User: Which surface of the target does the binder cover? The target is a NIPSNAP family protein from Bacillaceae, possibly a single domain of it, and the binder is a nanobody.

Target sequence: MIYELREYVASEDKVEALHKRFKDSTLPIFEKHHIVVKGFWTDHQNPGKLVYLCQFNSIEEQKAAWRSFGSDPEWIKIKQVSEANGSLVTSMTSTLLDPVDYTPQP

Starting nanobody: QVKLEESGGGLVQAGGSLRLSCAASGRTSSIKDVGWFRQTPGKERELVAAISWKGPWTHYADSVKGRFTISRDNAKSTVYLQMNSLKPEDTAVYYCAAIRFDFTWDYWGPGTQVTVSS

Here is the predicted structure of the unmutated complex.
Amino acid sequence: MIYELREYVASEDKVEALHKRFKDSTLPIFEKHHIVVKGFWTDHQNPGKLVYLCQFNSIEEQKAAWRSFGSDPEWIKIKQVSEANGSLVTSMTSTLLDPVDYTPQP
Amino acid sequence: QVKLEESGGGLVQAGGSLRLSCAASGRTSSIKDVGWFRQTPGKERELVAAISWKGPWTHYADSVKGRFTISRDNAKSTVYLQMNSLKPEDTAVYYCAAIRFDFTWDYWGPGTQVTVSS
Repeated sequence: MIYELREYVASEDKVEALHKRFKDSTLPIFEKHHIVVKGFWTDHQNPGKLVYLCQFNSIEEQKAAWRSFGSDPEWIKIKQVSEANGSLVTSMTSTLLDPVDYTPQP
Repeated sequence: QVKLEESGGGLVQAGGSLRLSCAASGRTSSIKDVGWFRQTPGKERELVAAISWKGPWTHYADSVKGRFTISRDNAKSTVYLQMNSLKPEDTAVYYCAAIRFDFTWDYWGPGTQVTVSS
């Protein structure tokens, strides 16, 4: 079991467009490719920073899932259309995380 | 930014070979993966092959396994697609694409036509 924390910094004046793309398109396509999201947040002091946490069974499956997602013709078209006037994201970081056994359970 | 330029397309008889090249220029240090897509009229682009800019990872579509080989020359910032045993169904526009800093294809070349005659 491995987690991936992803942090996107939206391009200037593109914060709403980034969130709309996630809500309307990215999340449904994540489900198609077995990308399990545990949560979405914005940085309280930097609302243009979108943070989300993904869960995978292994590093190998994490790589396979993202490559499957990225090559999906549906996603390629959506990305091209939504970014016709410039990228929605200026930077991104990804941190792979191993769980620890003391995480409180709901 | 990164600019991608394909070359090596053309007309070839079935059973023949072509080698496509994709030259990358600009801020190439930001590239994670490079891949080849193809598209026929009325269909969506499909991933044919991909290679990591660093490390040993490669990927091939089932339809081209054993016939196509992707390789790279980082000193020349160039990725190659060797296409052997070509079939008429391989006829398409071939696009080079590159991943910037996530797993989505941010950069695209203009494409090169490959036509395989029977």

Reply: It covers a helical stretch from target Trp66 to Glu83, plus a neighbouring loop and strand reaching Met92, mostly using CDR3 and a few framework residues. Numbering runs sequentially along each chain, without an antibody scheme. All structures and binding effects here are computed, not measured.

User: The first candidate combines D33Y and F103R in the binder. Asp33, in CDR1, grazes target Arg67, while Phe103, in CDR3, rests against Trp66 and Arg67. What happens?

Reply: It ranks far lower than the start, and no reliable pose emerges. An arginine might be repelled by target Arg67, but this pair cannot separate the two mutations.

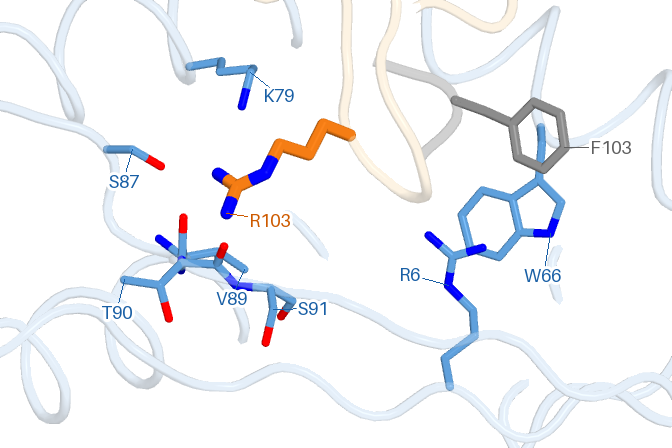
F103R overlaid on the earlier pose near target Arg6 and Trp66, with the old side chain gray, the new one orange and target residues blue. In every panel, a dashed line is a polar contact in that particular model; the text goes by what most predictions agree on, which may be fewer bonds.

User: What about F101K? Binder Phe101, in CDR3, lies across target Val89, Thr90, Ser91 and Met92.

Reply: The modelled interaction gets much weaker, with no dependable placement. A flexible, charged lysine probably cannot replace a broad ring lying on uncharged residues.

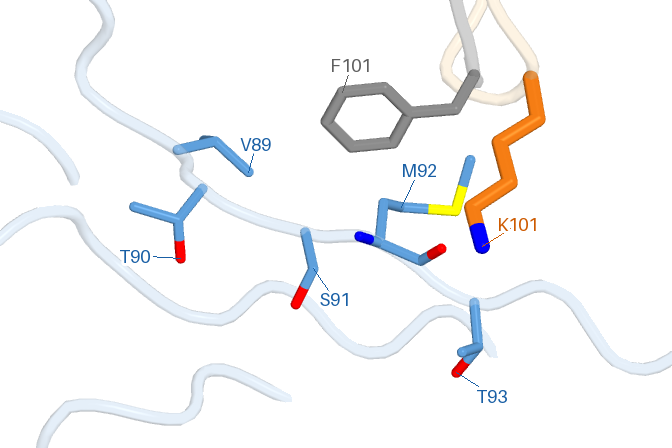
F101K overlaid on the earlier pose beside target Val89 through Thr93.

User: And D102K? This CDR3 aspartate only brushes target Arg6, Tyr8 and Met92.

Reply: It is predicted to impair binding severely, leaving the pose uncertain. Light contact does not make a position free to change: the charge reversal may put a positive group too near target Arg6.

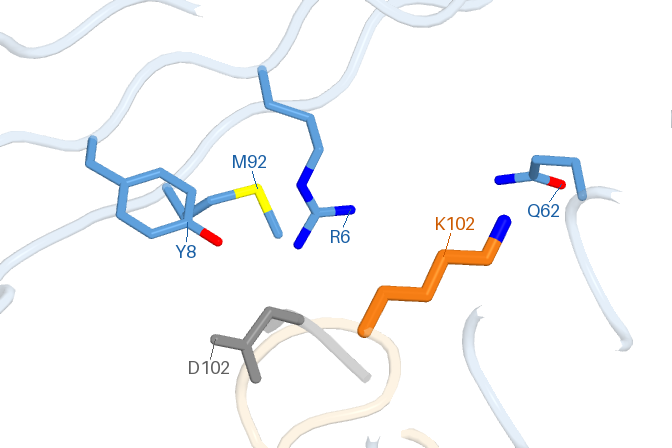
D102K with target Arg6, Tyr8, Gln62 and Met92.

User: How does D33Y do alone, replacing the aspartate that grazes target Arg67?

Reply: It ranks far lower and has no trustworthy pose, so it could account for the first candidate's result without F103R. The faint original contact explains little, though tyrosine may be too bulky here.

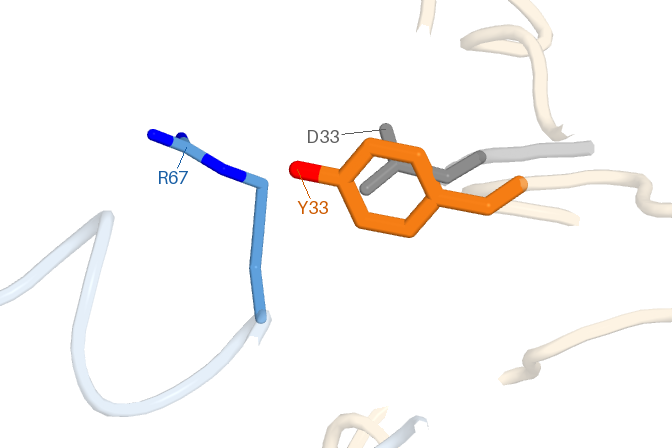
D33Y beside target Arg67.

User: Suppose F101V replaces the ring covering target Val89 through Met92.

Reply: The modelled interaction weakens. Valine reaches only Met92, and binder Arg100 loses its hydrogen bond to the Val89 backbone. Being hydrophobic is apparently not enough.

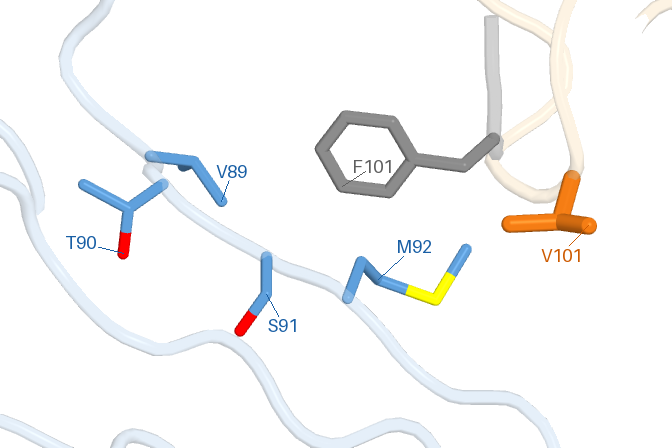
F101V with target Val89 through Met92.

User: What does F101I do on the same patch?

Reply: This candidate also ranks lower. Isoleucine likewise contacts only Met92, and the same Arg100 hydrogen bond disappears. The ring's breadth likely matters, both for covering the strand and for positioning its neighbour.

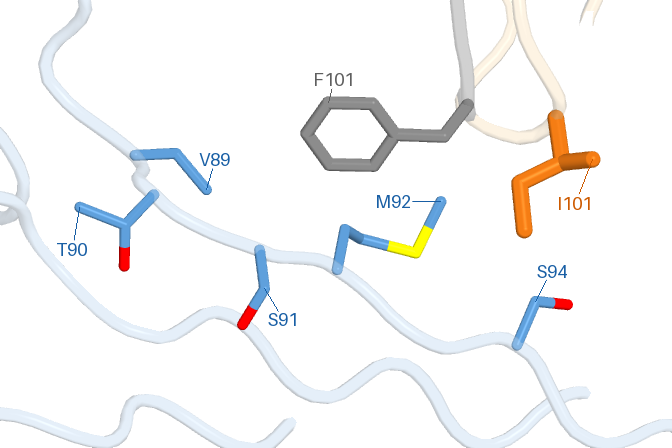
F101I with target Val89 through Met92 and Ser94.

User: Take F101S with F103G, replacing the rings on target Val89 through Met92 and on Trp66 and Arg67.

Reply: Predicted binding is heavily impaired, and the nanobody finds no convincing position. Both mutations remove packing surface, and glycine may loosen the loop, but their shares are unknown.

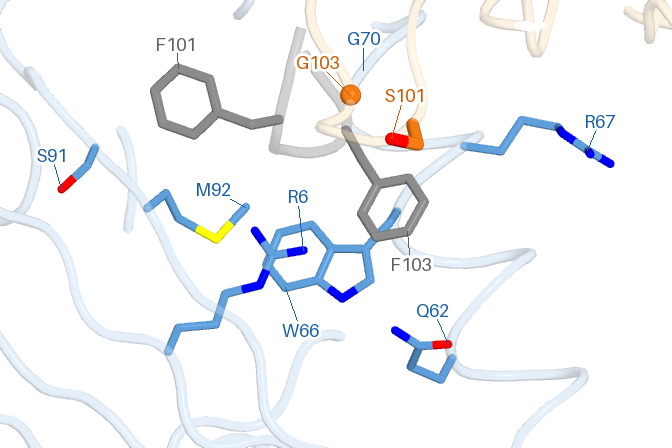
F101S and F103G near target Trp66, Arg67, Ser91 and Met92.

User: Consider F103D with T104Y. Binder Phe103 meets target Trp66 and Arg67, and Thr104 nestles against Phe69, Trp75 and Lys79.

Reply: The pair ranks lower, without a credible pose. Tyrosine might crowd the space that threonine fills, although neither mutation is isolated here.

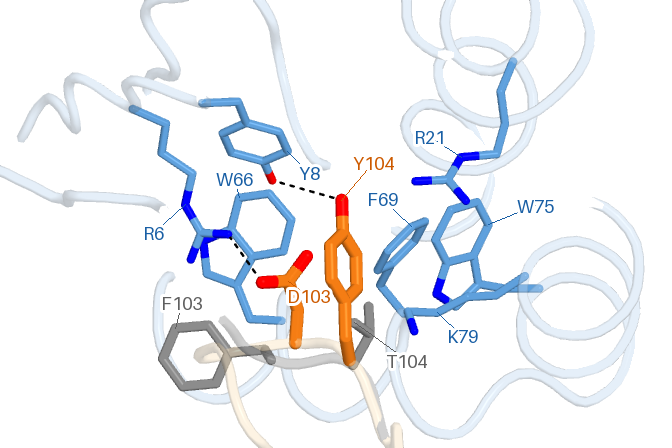
F103D and T104Y with target Arg6, Trp66, Phe69, Trp75 and Lys79.

User: What follows from D106S? Binder Asp106, in CDR3, forms a salt bridge with target Lys79 but also sits near the like-charged Glu83.

Reply: The modelled interaction becomes far weaker, and the pose is unresolved. The salt bridge seems worth more than any relief from repulsion by Glu83.

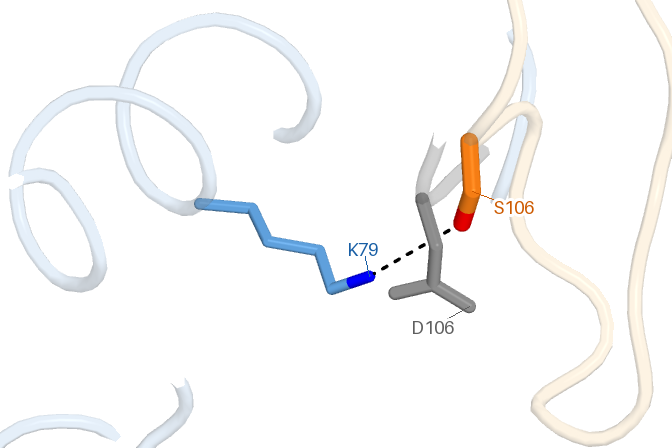
D106S beside target Lys79.

User: And F103L, at the ring against target Trp66 and Arg67?

Reply: Leucine is predicted to impair binding, and no clear pose results. It may fit these flat side chains less well than phenylalanine, which need not mean that only a ring can serve.

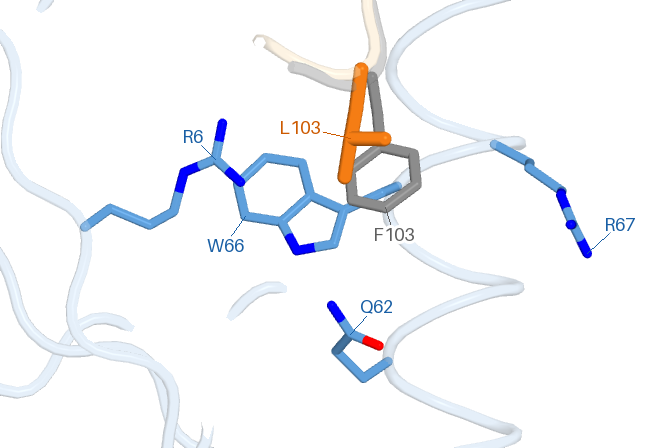
F103L with target Arg6, Gln62, Trp66 and Arg67.

User: How about W105Y? Binder Trp105, in CDR3, hydrogen-bonds to the backbone of target Gly70 and leans on Ile76.

Reply: It ranks higher than the start and becomes the incumbent. Tyrosine lies against Gly70 and Ser71, without the old hydrogen bond. Binder Arg100 also loses its bond to Val89, and Phe101 its contacts with Val89 and Thr90. The smaller ring may sit more comfortably on the helix, but the contacts do not readily explain the gain.

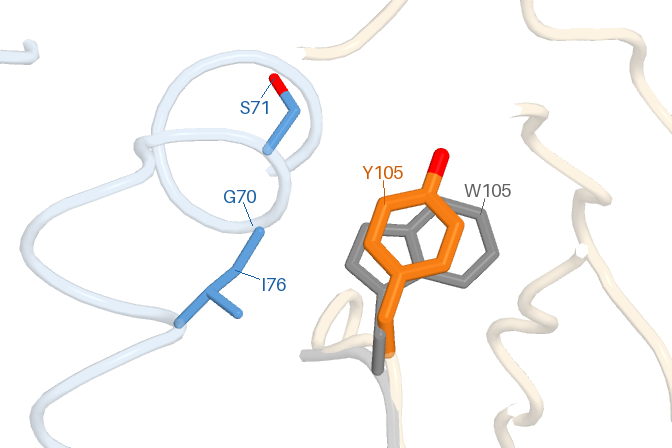
W105Y with target Gly70, Ser71 and Ile76.

User: On that incumbent, what do Y105F and D106T do? Tyr105 touches target Gly70 and Ser71, and Asp106 pairs with Lys79.

Reply: Together they make the modelled interaction much weaker, with no settled pose. Losing the negative charge is a plausible cause, given D106S, so the value of tyrosine's hydroxyl stays unknown.

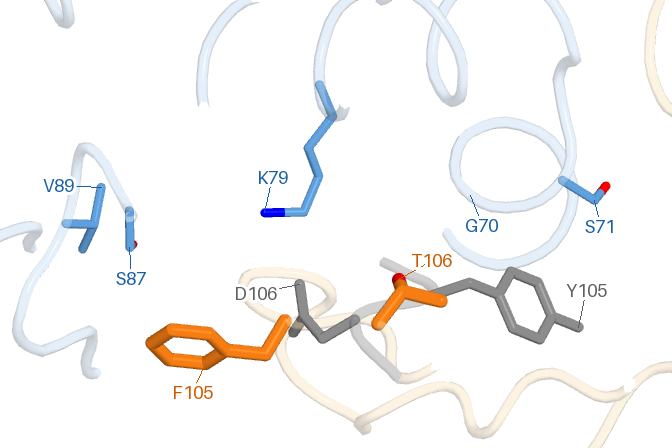
Y105F and D106T overlaid on the earlier pose near target Gly70, Ser71 and Lys79.

User: What about F103D on its own in the incumbent, where Phe103 still meets target Trp66 and Arg67?

Reply: This mutation is predicted to improve binding and joins W105Y in the incumbent. Aspartate forms a salt bridge with target Arg6 while staying against Trp66. Binder Thr104 gains contact with Phe69 and a hydrogen bond to Lys79, and Phe101 gains contact with Ser91. The charge pair, which leucine cannot offer, likely helps seat the loop. The earlier F103D candidate carried both T104Y and Trp105, so either could explain the different result.

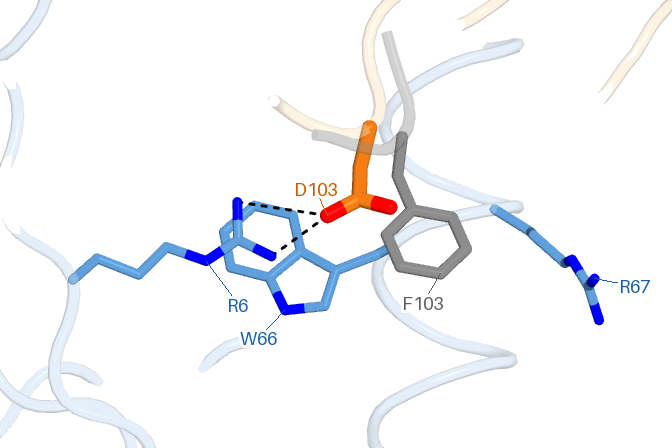
F103D with target Arg6, Trp66 and Arg67.

User: Now D33T with W57Q. In the incumbent, binder Asp33 has a salt bridge to target Arg67, and Trp57, in CDR2, rests on that same arginine.

Reply: The modelled interaction gets stronger, and both mutations are carried forward. Neither new side chain keeps a lasting target contact. Instead, binder Leu47 and His59 close in on Arg67, with His59 adding a hydrogen bond, while Tyr105 leaves Ser71. The pair may free Arg67 to take these partners, but neither mutation can be credited alone.

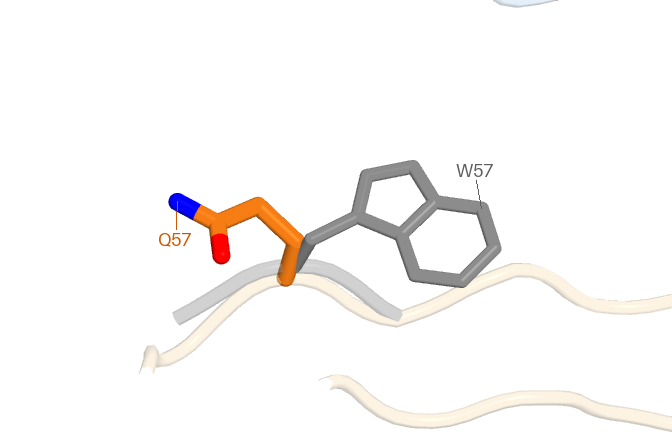
W57Q, with the old binder overlaid on the new pose and no target residue near enough to draw.

User: How does F101T fare here, with Phe101 spanning target Val89 through Met92?

Reply: It ranks far below the incumbent. Threonine hardly reaches Met92. Binder Arg100 loses its bond to Val89, Phe37 leaves Ile76, and Thr104 trades its hydrogen bond to Lys79 for one to Trp75. Binder Asp102 gains a salt bridge with Lys79, but the scattered changes suggest that the loop shifts without its ring.

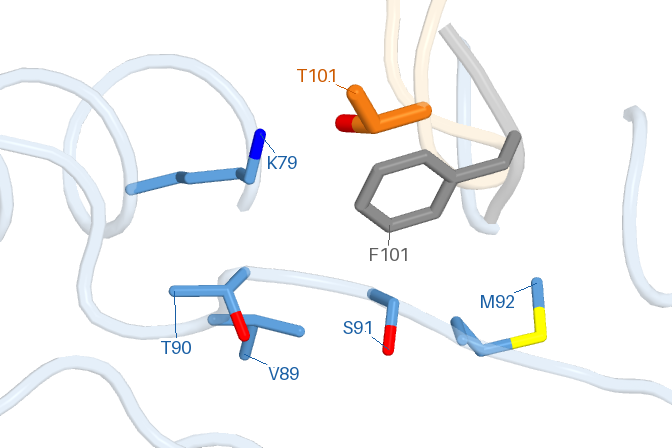
F101T with target Lys79 and Val89 through Met92.

User: And F101S with D103N? Phe101 covers that same stretch, while Asp103 pairs with target Arg6 and touches Trp66.

Reply: They are predicted to impair binding greatly. Serine only skims Met92, and asparagine keeps Trp66 but reduces the Arg6 salt bridge to a hydrogen bond. Binder Asp102 picks up Lys79, while Arg100 loses its bonds to Ser87 and Val89, and Phe37 leaves Ile76. The resemblance to F101T points to the missing ring, though D103N may contribute.

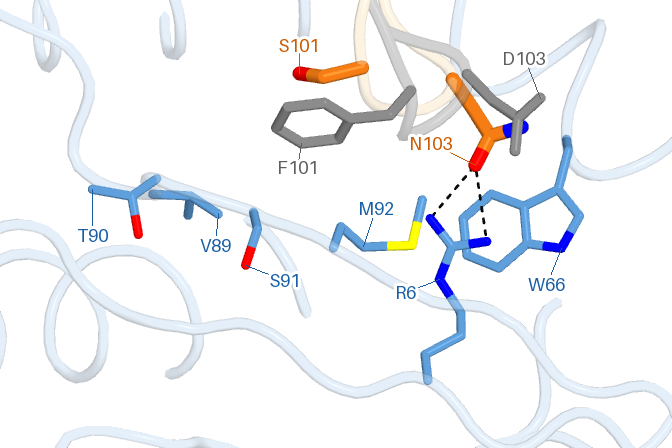
F101S and D103N with target Arg6, Trp66 and Val89 through Met92.

User: Which design is best overall?

Reply: The incumbent carrying D33T, W57Q, F103D and W105Y. It ranks far higher than the start, with a confidently predicted interface.

Final nanobody: QVKLEESGGGLVQAGGSLRLSCAASGRTSSIKTVGWFRQTPGKERELVAAISWKGPQTHYADSVKGRFTISRDNAKSTVYLQMNSLKPEDTAVYYCAAIRFDDTYDYWGPGTQVTVSS

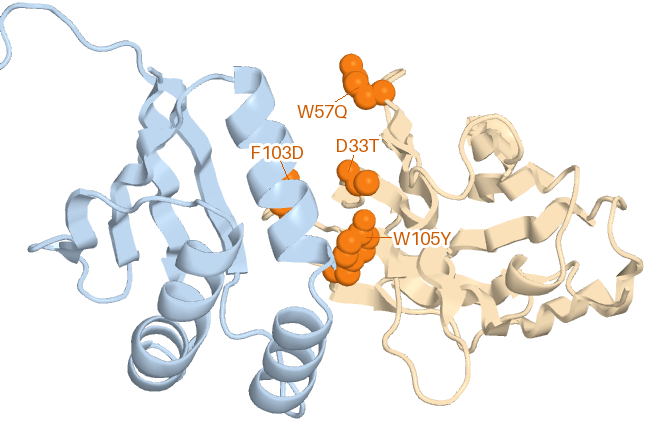
The whole final complex, with the target pale blue, the binder pale orange and side chains that differ from the start as orange spheres.

User: What does this target want from a binder?

Reply: The predictions favor a CDR3 that combines a broad ring with well-placed acids. Binder Phe101 covers target Val89 through Met92, while Arg100 hydrogen-bonds to Ser87 and the Val89 backbone. Aspartates at 103 and 106 pair with target Arg6 and Lys79, and Asp102 contacts Arg6 through its backbone. Compact Thr104 fits against Phe69, Trp75 and Lys79, and tyrosine is preferred to tryptophan at 105, beside Gly70.

Outside CDR3, binder Leu47 and His59 hold target Arg67 when Thr33 and Gln57 are present together. Framework Phe37 and Trp108 cover Ile76, and Glu44 meets Pro73.

The predictions argue against small, branched or positively charged replacements at 101, lysine at 102, leucine at 103, tyrosine at 33, and giving up the negative charge at 106.